# A nanobody against the tRNA-binding arm of valyl-tRNA synthetase

A helical surface crowded with charges of both signs is an awkward thing to bind. Its side chains are comfortable in water, so a binder has to replace the interactions it displaces, and a charge that attracts one residue may repel its neighbour. That was the problem on this target, a bacterial protein containing a valyl-tRNA synthetase tRNA-binding arm domain. All structures and binding outcomes described here were computed predictions, not measurements.

Target sequence: MPTGSPKQKVEELLGRRDAIKGEIKRAQAEYEKFSAQNLSVEVREAKADIARLQQRLQQIETALAKLKKYW

Starting nanobody: QVQLVESGGGLVQAGGSLRLSCAASGNIGRLYEMGWYRQTPGSQRELVATIILYRRRAAGNTNYVDSVKGRFTISGDNAKNTVYLQMSSLKPEDTAVYYCNLPQFPTAPGPDEDYWGQGTQVTVSS

A model of the two together, with the target as the first chain:
């Protein structure tokens, strides 16, 4: 169940979404840096982190979609 | 299989400071998002702050509700699976039960359910 009014929940999710999007950009930049340096362990870990962040972003987008009429 | 235990609440005068802790136990994975929420009687639970945490890397992005920006700081200690909320310049309107939150990881089986602690009371007197 939502922990607040639908409009309050949308505002919460948008803030969390923006933080996750920024973190994905950070993680993608680290991936490119590690790849250019041929640091294979770090590249693999960065890929995994990006995938987890993208999964979390999808969860947030799904929750936002259920609340679309309150945007 | 995840348990969250909050601590650090109490009674403080306006203008004062408190530091809340949330210790996570169980298998929380390598990367997670943790947060603090608060609730007063008769009101709905409100987000306070979130942080993205890694088990073996520096913490990632934070997010704050506008009413606490500049006064509260969320941080993590990845070696201890612990998140902190440093509260400064406390106001009577910050009085609430503060809850730690860990949204369930996408790779775990089951529904989109969050883990919550039992809460810790913060009371700010004028």
């Amino acid at each position: 169940m939502p922990t607040g009014s639908p409009k309050q929940k949308v505002e919460e999710l948008l803030g969390r979404r923006d933080a996750i999007k920024g973190e994905i950009k950070r993680a993608q930049a680290e991936y490119e840096k590690f790849s250019a340096q041929n640091l294979s362990v770090e590249v693999r870990e960065a890929k995994a982190d990006i995938a987890r962040l993208q999964q979390r972003l999808q969860q947030i987008e799904t929750a936002l979609a259920k609340l679309k009429k309150y945007w | 299989q995840v348990q969250l235990v909050e601590s650090g609440g109490g009674l403080v005068q306006a203008g004062g400071s408190l530091r809340l802790s949330c210790a996570a136990s169980g298998n929380i994975g390598r990367l997670y998002e943790m947060g603090w929420y608060r609730q007063t009687p008769g009101s709905q639970r409100e987000l306070v702050a979130t942080i993205i945490l890694y088990r073996r890397r520096a913490a990632g992005n934070t997010n704050y509700v506008d009413s606490v920006k500049g006064r509260f700081t969320i941080s993590g200690d990845n070696a201890k699976n612990t998140v902190y909320l440093q509260m400064s310049s406390l106001k009577p309107e910050d009085t609430a039960v503060y809850y730690c939150n860990l949204p369930q990881f996408p790779t775990a089986p089951g529904p989109d359910e969050d883990y919550w602690g039992q809460g810790t009371q913060v009371t700010v007197s004028s």

Residues are numbered sequentially along each chain, not by an antibody scheme. In the starting model, the nanobody's framework lay against the target's N-terminal region, CDR1 and CDR2 reached across the helices around target E23 and D49, and CDR3 ran from target R52 to Q59. Each variant was built on the incumbent, the best design up to that point, and compared with it.

## Around the target's R16 and R56

The first variant combined E33R with T50Y and was expected to hurt binding badly. Binder E33, in CDR1, had formed salt bridges with target R16 and R56. As arginine it paired with target E12 instead and brought a positive charge close to target R16. Binder T50 had only grazed target R16, and the tyrosine did no more against target A19. The nanobody shifted, losing some framework packing. Charge reversal was a plausible cause, though the bulkier residue at 50 could have contributed.

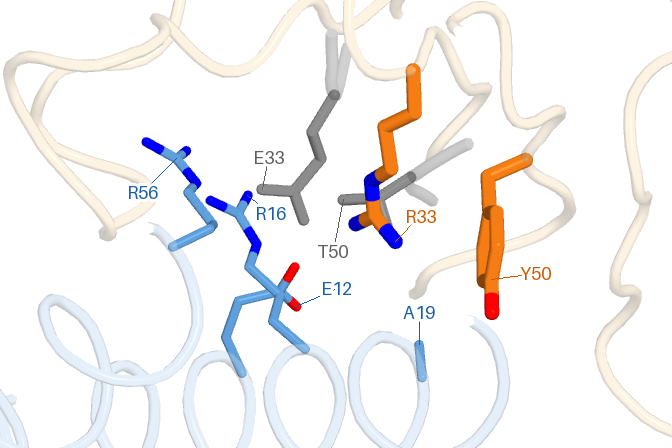
E33R and T50Y with target E12, R16, A19 and R56, showing old side chains in gray, new ones in orange and target residues in blue. Throughout, dashed lines are the polar contacts of just the one model drawn; the text counts only contacts that most of the models share.

T50D with Q104E was also expected to hurt severely. Binder Q104 had hydrogen-bonded to target R56 through its backbone, and an aspartate at 50 might seem a natural partner for target R16. Yet the variant could not be placed reliably on the target, so there were no new contacts to explain the result.

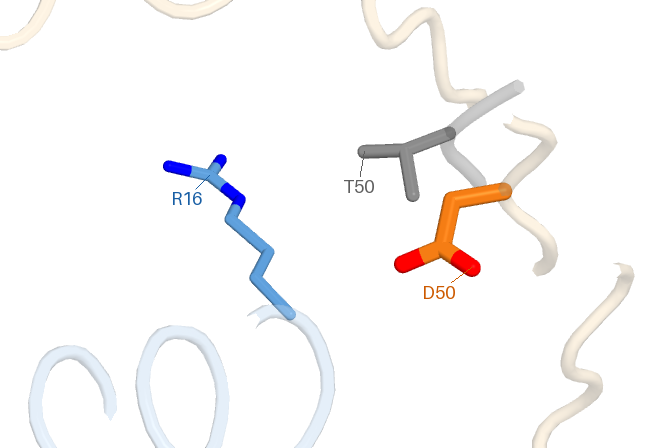
T50D beside target R16.

## CDR1 and CDR2 across the helices

For L31R with I52N, the expected harm was again large. Binder L31 had rested against target D49, R52 and L53, and binder I52 against target I20, E23 and L53. Together they covered a nonpolar patch amid the charges. With polar replacements, no dependable binding pose emerged, perhaps because that cover was gone.

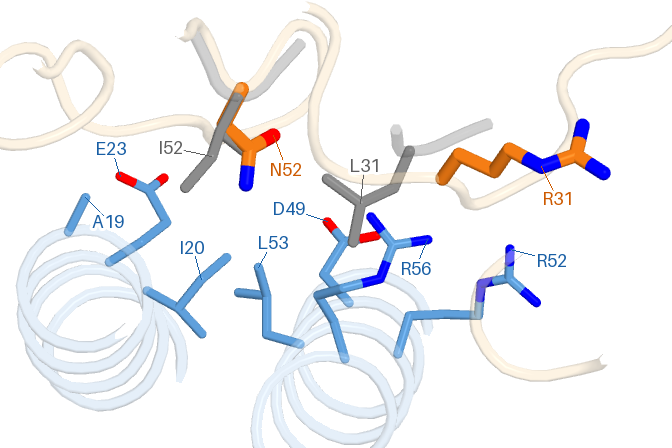
L31R and I52N, with the variant laid onto the earlier pose, among target I20, E23, D49, R52 and L53.

Pairing Y54F with Q104E was expected to hurt. Without its hydroxyl, binder residue 54 lost the hydrogen bond to target E23, although the ring still lay against target E23 and D49 and now reached L53. Binder E104 made no lasting contact, and binder R57 traded its salt bridge with target D49 for one with E23. Either edit could have been responsible.

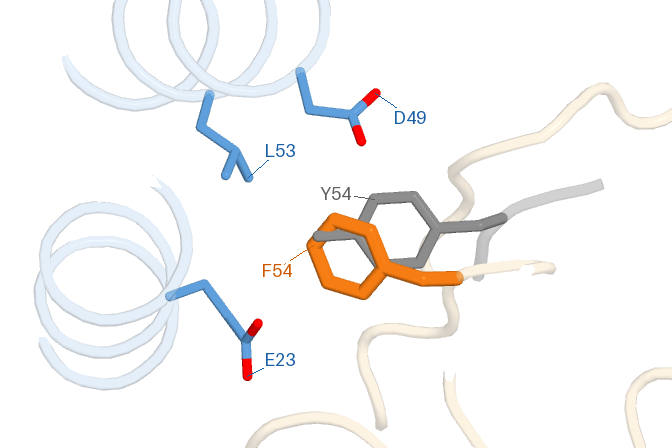
Y54F with target E23, D49 and L53.

On its own, R57D was expected to hurt binding. The binder's arginine had formed salt bridges with target E30 and D49, whereas the aspartate put a negative charge beside E30. Attraction had apparently given way to repulsion at this acidic end of the site.

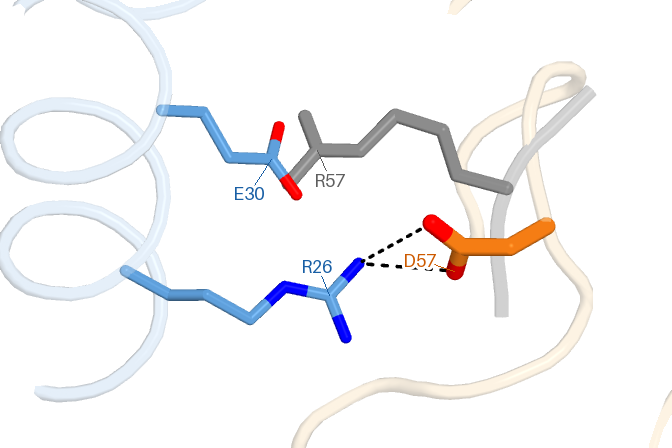
R57D near target R26 and E30, with the old binder laid onto the new pose.

Next came E33R with T107I, a combination expected to hurt greatly. Binder T107 had no stable contact to lose, while the edit at 33 again removed the partner of target R16 and R56. The variant's placement was uncertain. Both variants carrying E33R had now fared very poorly, which pointed to the glutamate's importance without isolating it.

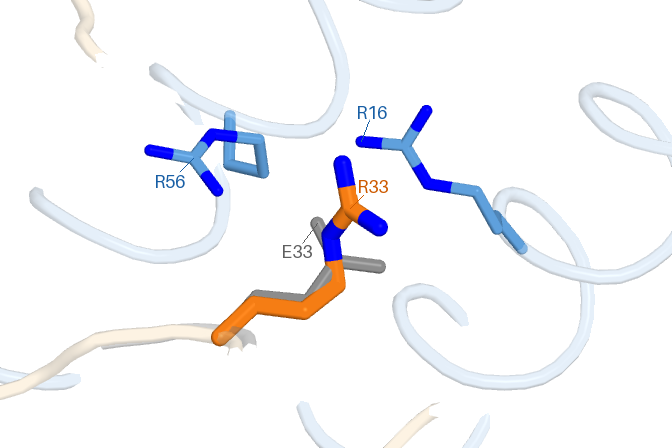
E33R with target R16 and R56, the variant superposed on the earlier pose.

Y54P and R56D together were expected to hurt. Proline still touched target E23 but could not supply the tyrosine's hydrogen bond. Binder R56 had paired with target E45, and the aspartate found no steady partner. Binder R57 also lost its salt bridge to target D49. The loop probably matched the target's acids less well, and proline may have constrained its backbone too.

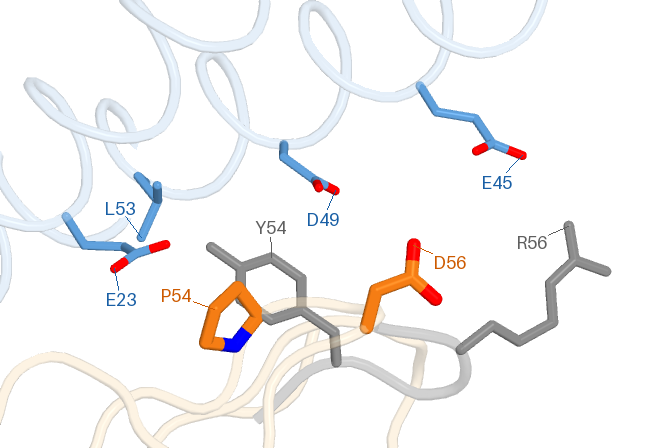
Binder edits Y54P and R56D with target E23, E45, D49 and L53.

The variant carrying L31Y and D112Y was expected to hurt binding substantially. Of the leucine's neighbours, binder Y31 kept only target L53. In CDR3, the hydrogen bond from D112 to target Q59 gave way to a glancing contact with target A63. The nanobody moved: its R45 gained a salt bridge to target E12, while its Y37 lost a hydrogen bond to that residue. A ring at 31 may have been too large, but the edits were not separated.

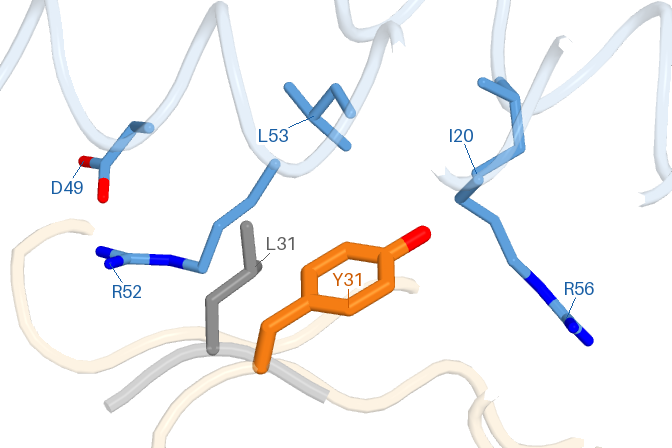
L31Y among target I20, D49, R52, L53 and R56.

Heavy damage to binding was expected from I52T with Y54S. Both edits shortened side chains that had lain against target E23, with the isoleucine also covering target I20 and L53. No convincing complex was predicted, possibly because the small polar residues offered too little surface to seat CDR2.

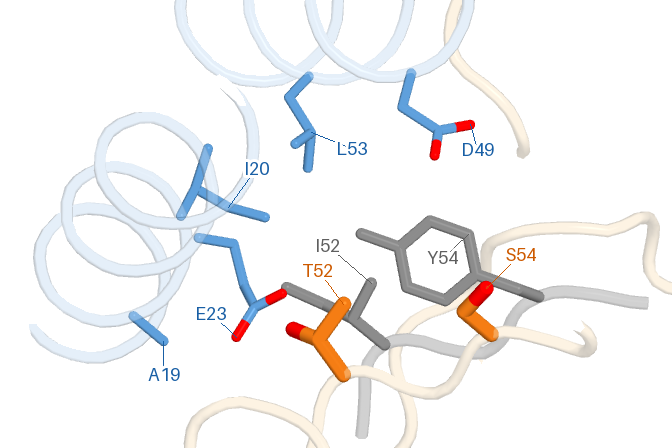
I52T and Y54S with target A19, I20, E23, D49 and L53.

## The base of CDR3 and the neighbouring loops

L31I with P103Q was expected to help, and this variant became the incumbent. Binder I31 stayed against target D49 and R52, though no longer L53. Where P103 had merely brushed target R16 and R56, glutamine hydrogen-bonded to them and packed against the latter. The framework gained contacts too, including binder E46 with target Q8 and binder L47 with target R16. An amide oxygen accepts hydrogen bonds well from arginine, making Q103 an attractive explanation, but neither edit was tried alone.

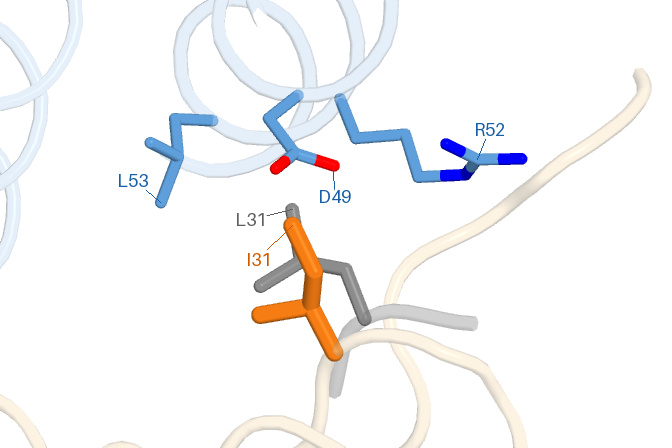
L31I against target D49, R52 and L53.

On that new background, I52K with Y54R was expected to hurt severely. In the incumbent, binder I52 sat on target A19, I20 and E23, and binder Y54 hydrogen-bonded to target E23 and R26. The variant had no trustworthy pose. One possible reason was the cost of burying a lysine's charge against alanine and isoleucine.

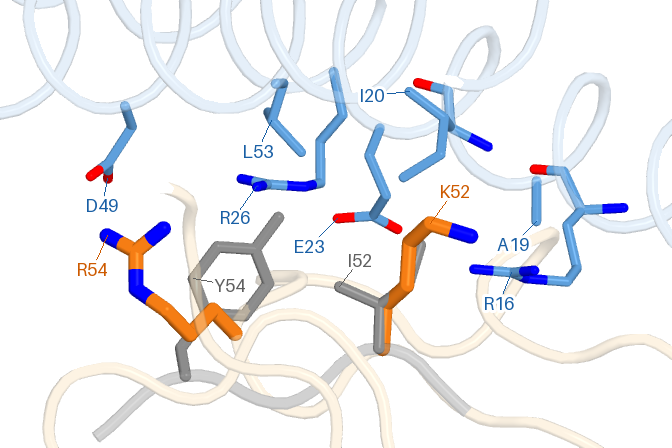
I52K and Y54R, with the variant laid onto the earlier pose, near target A19, I20, E23, R26 and D49.

I52L alone was expected to hurt. Leucine touched the same target residues, A19, I20 and E23, so the local contacts did not explain the difference. Farther away, the recently gained contacts of binder E46 and L47 disappeared, while binder D112 paired with target R56. Isoleucine's branching may have influenced how the whole nanobody sat.

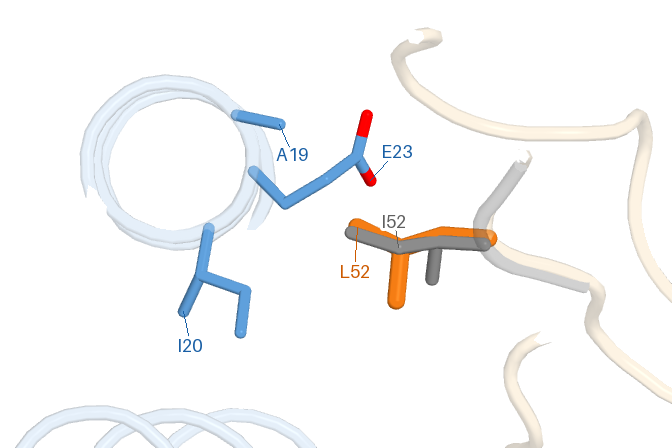
I52L against target A19, I20 and E23.

R57S was expected to leave binding about the same, and it was not carried forward. Serine gave up the salt bridges to target E30 and D49, but also removed a positive charge from beside target R26. Meanwhile, CDR3 gained a backbone hydrogen bond to target Q55 and a salt bridge to target R56. These changes may have cancelled out. The result suggested that R57D had suffered more from adding an acid than from losing the arginine.

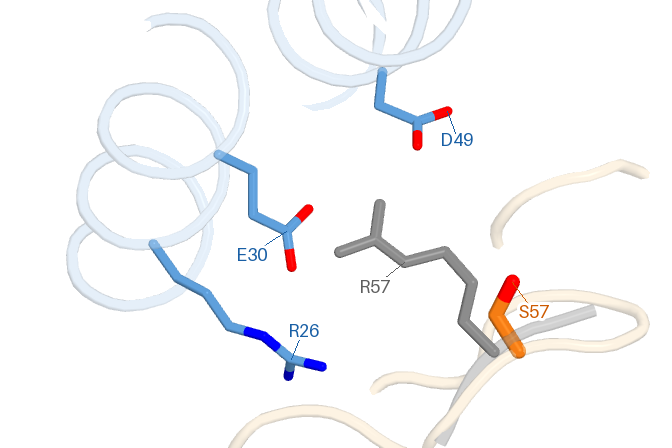
R57S with target R26, E30 and D49.

With Q103Y, binding was expected to suffer. Tyrosine preserved the hydrogen bond and packing with target R56 but lost the bond to target R16, which binder N101 picked up. In the framework, Y37 and Q44 lost hydrogen bonds to target E12 and S5, respectively. The slimmer glutamine seemed to fit here with less disturbance to the rest of the interface.

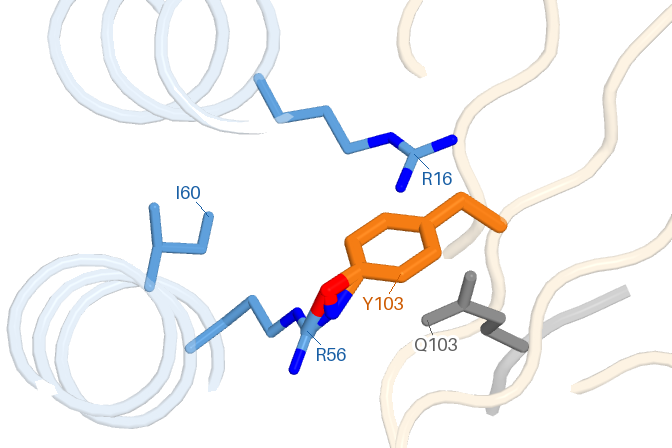
Q103Y beside target R16, R56 and I60.

## Around the target's R52 and D49

F105L together with T107S was expected to help, and both edits passed into the new incumbent. Binder F105 had contacted target I20, R52, L53 and R56, and leucine retained all but I20. Serine settled against target R52, which the threonine had only skimmed. Binder R30 also packed against that arginine, and the backbone of binder A108 bonded to target Q55, although binder Q103 lost its bond to target R56. Smaller side chains may have let CDR3 lie closer to the helix, but their separate contributions remained unknown.

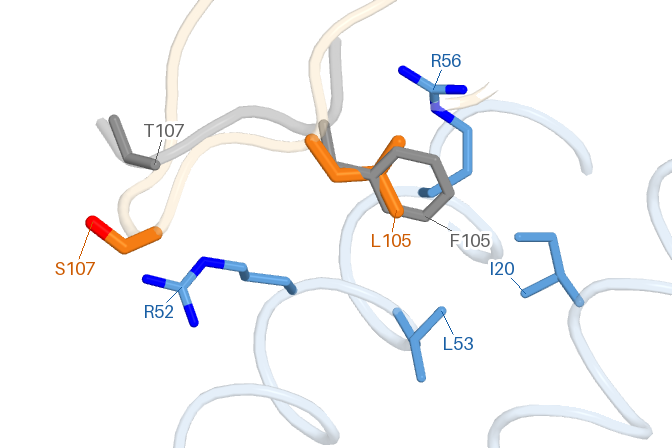
F105L and T107S with target I20, R52, L53 and R56.

Y54R, made alone on this incumbent, was expected to help and was kept. The tyrosine had packed against target E23 and hydrogen-bonded to it. Arginine lay along target E23 and D49 and formed salt bridges with E23, E30 and D49, which apparently outweighed its closeness to the positive target R26. This cast suspicion on I52K in the earlier pairing with Y54R, although CDR3 had also changed since then.

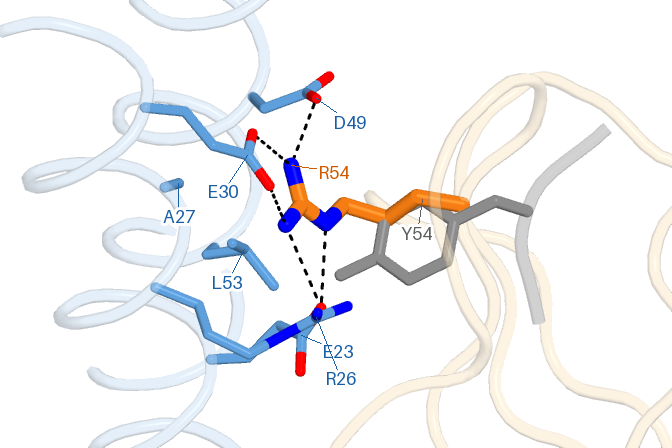
Y54R among target E23, R26, A27, E30, D49 and L53.

## The whole interface

The best design carried L31I, Y54R, P103Q, F105L and T107S, and its predicted binding was far better than that of the starting nanobody, with a confidently modelled interface.

Final nanobody: QVQLVESGGGLVQAGGSLRLSCAASGNIGRIYEMGWYRQTPGSQRELVATIILRRRRAAGNTNYVDSVKGRFTISGDNAKNTVYLQMSSLKPEDTAVYYCNLQQLPSAPGPDEDYWGQGTQVTVSS

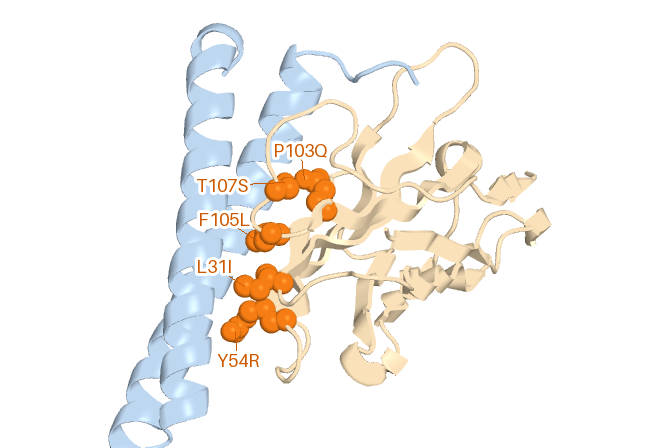
The final complex, with the target in pale blue, the binder in pale orange and side chains that differ from the start as orange spheres.

The predictions favored a binder that matched the target's charges patch by patch around a compact nonpolar centre. That centre used isoleucine at binder positions 31 and 52, with leucine at 105 accompanied by serine at 107. Facing target R16 and R56, the preferred residues were glutamate at 33 and glutamine at 103. Facing target E23, E30, E45 and D49, they were arginines at 30, 54 and 56, with the most direct evidence at 54, while position 57 accepted arginine or serine. Framework Y37, Q44 and L47 held the target's N-terminal region but were never edited.

The predictions argued against an acid at binder position 57, tyrosine at 103 and every replacement tried for I52, even leucine. Less certainly, because the edits came in pairs, they disfavored reversing the charge at 33 or 56, adding acids at 50 or 104, and placing a large or charged side chain at 31.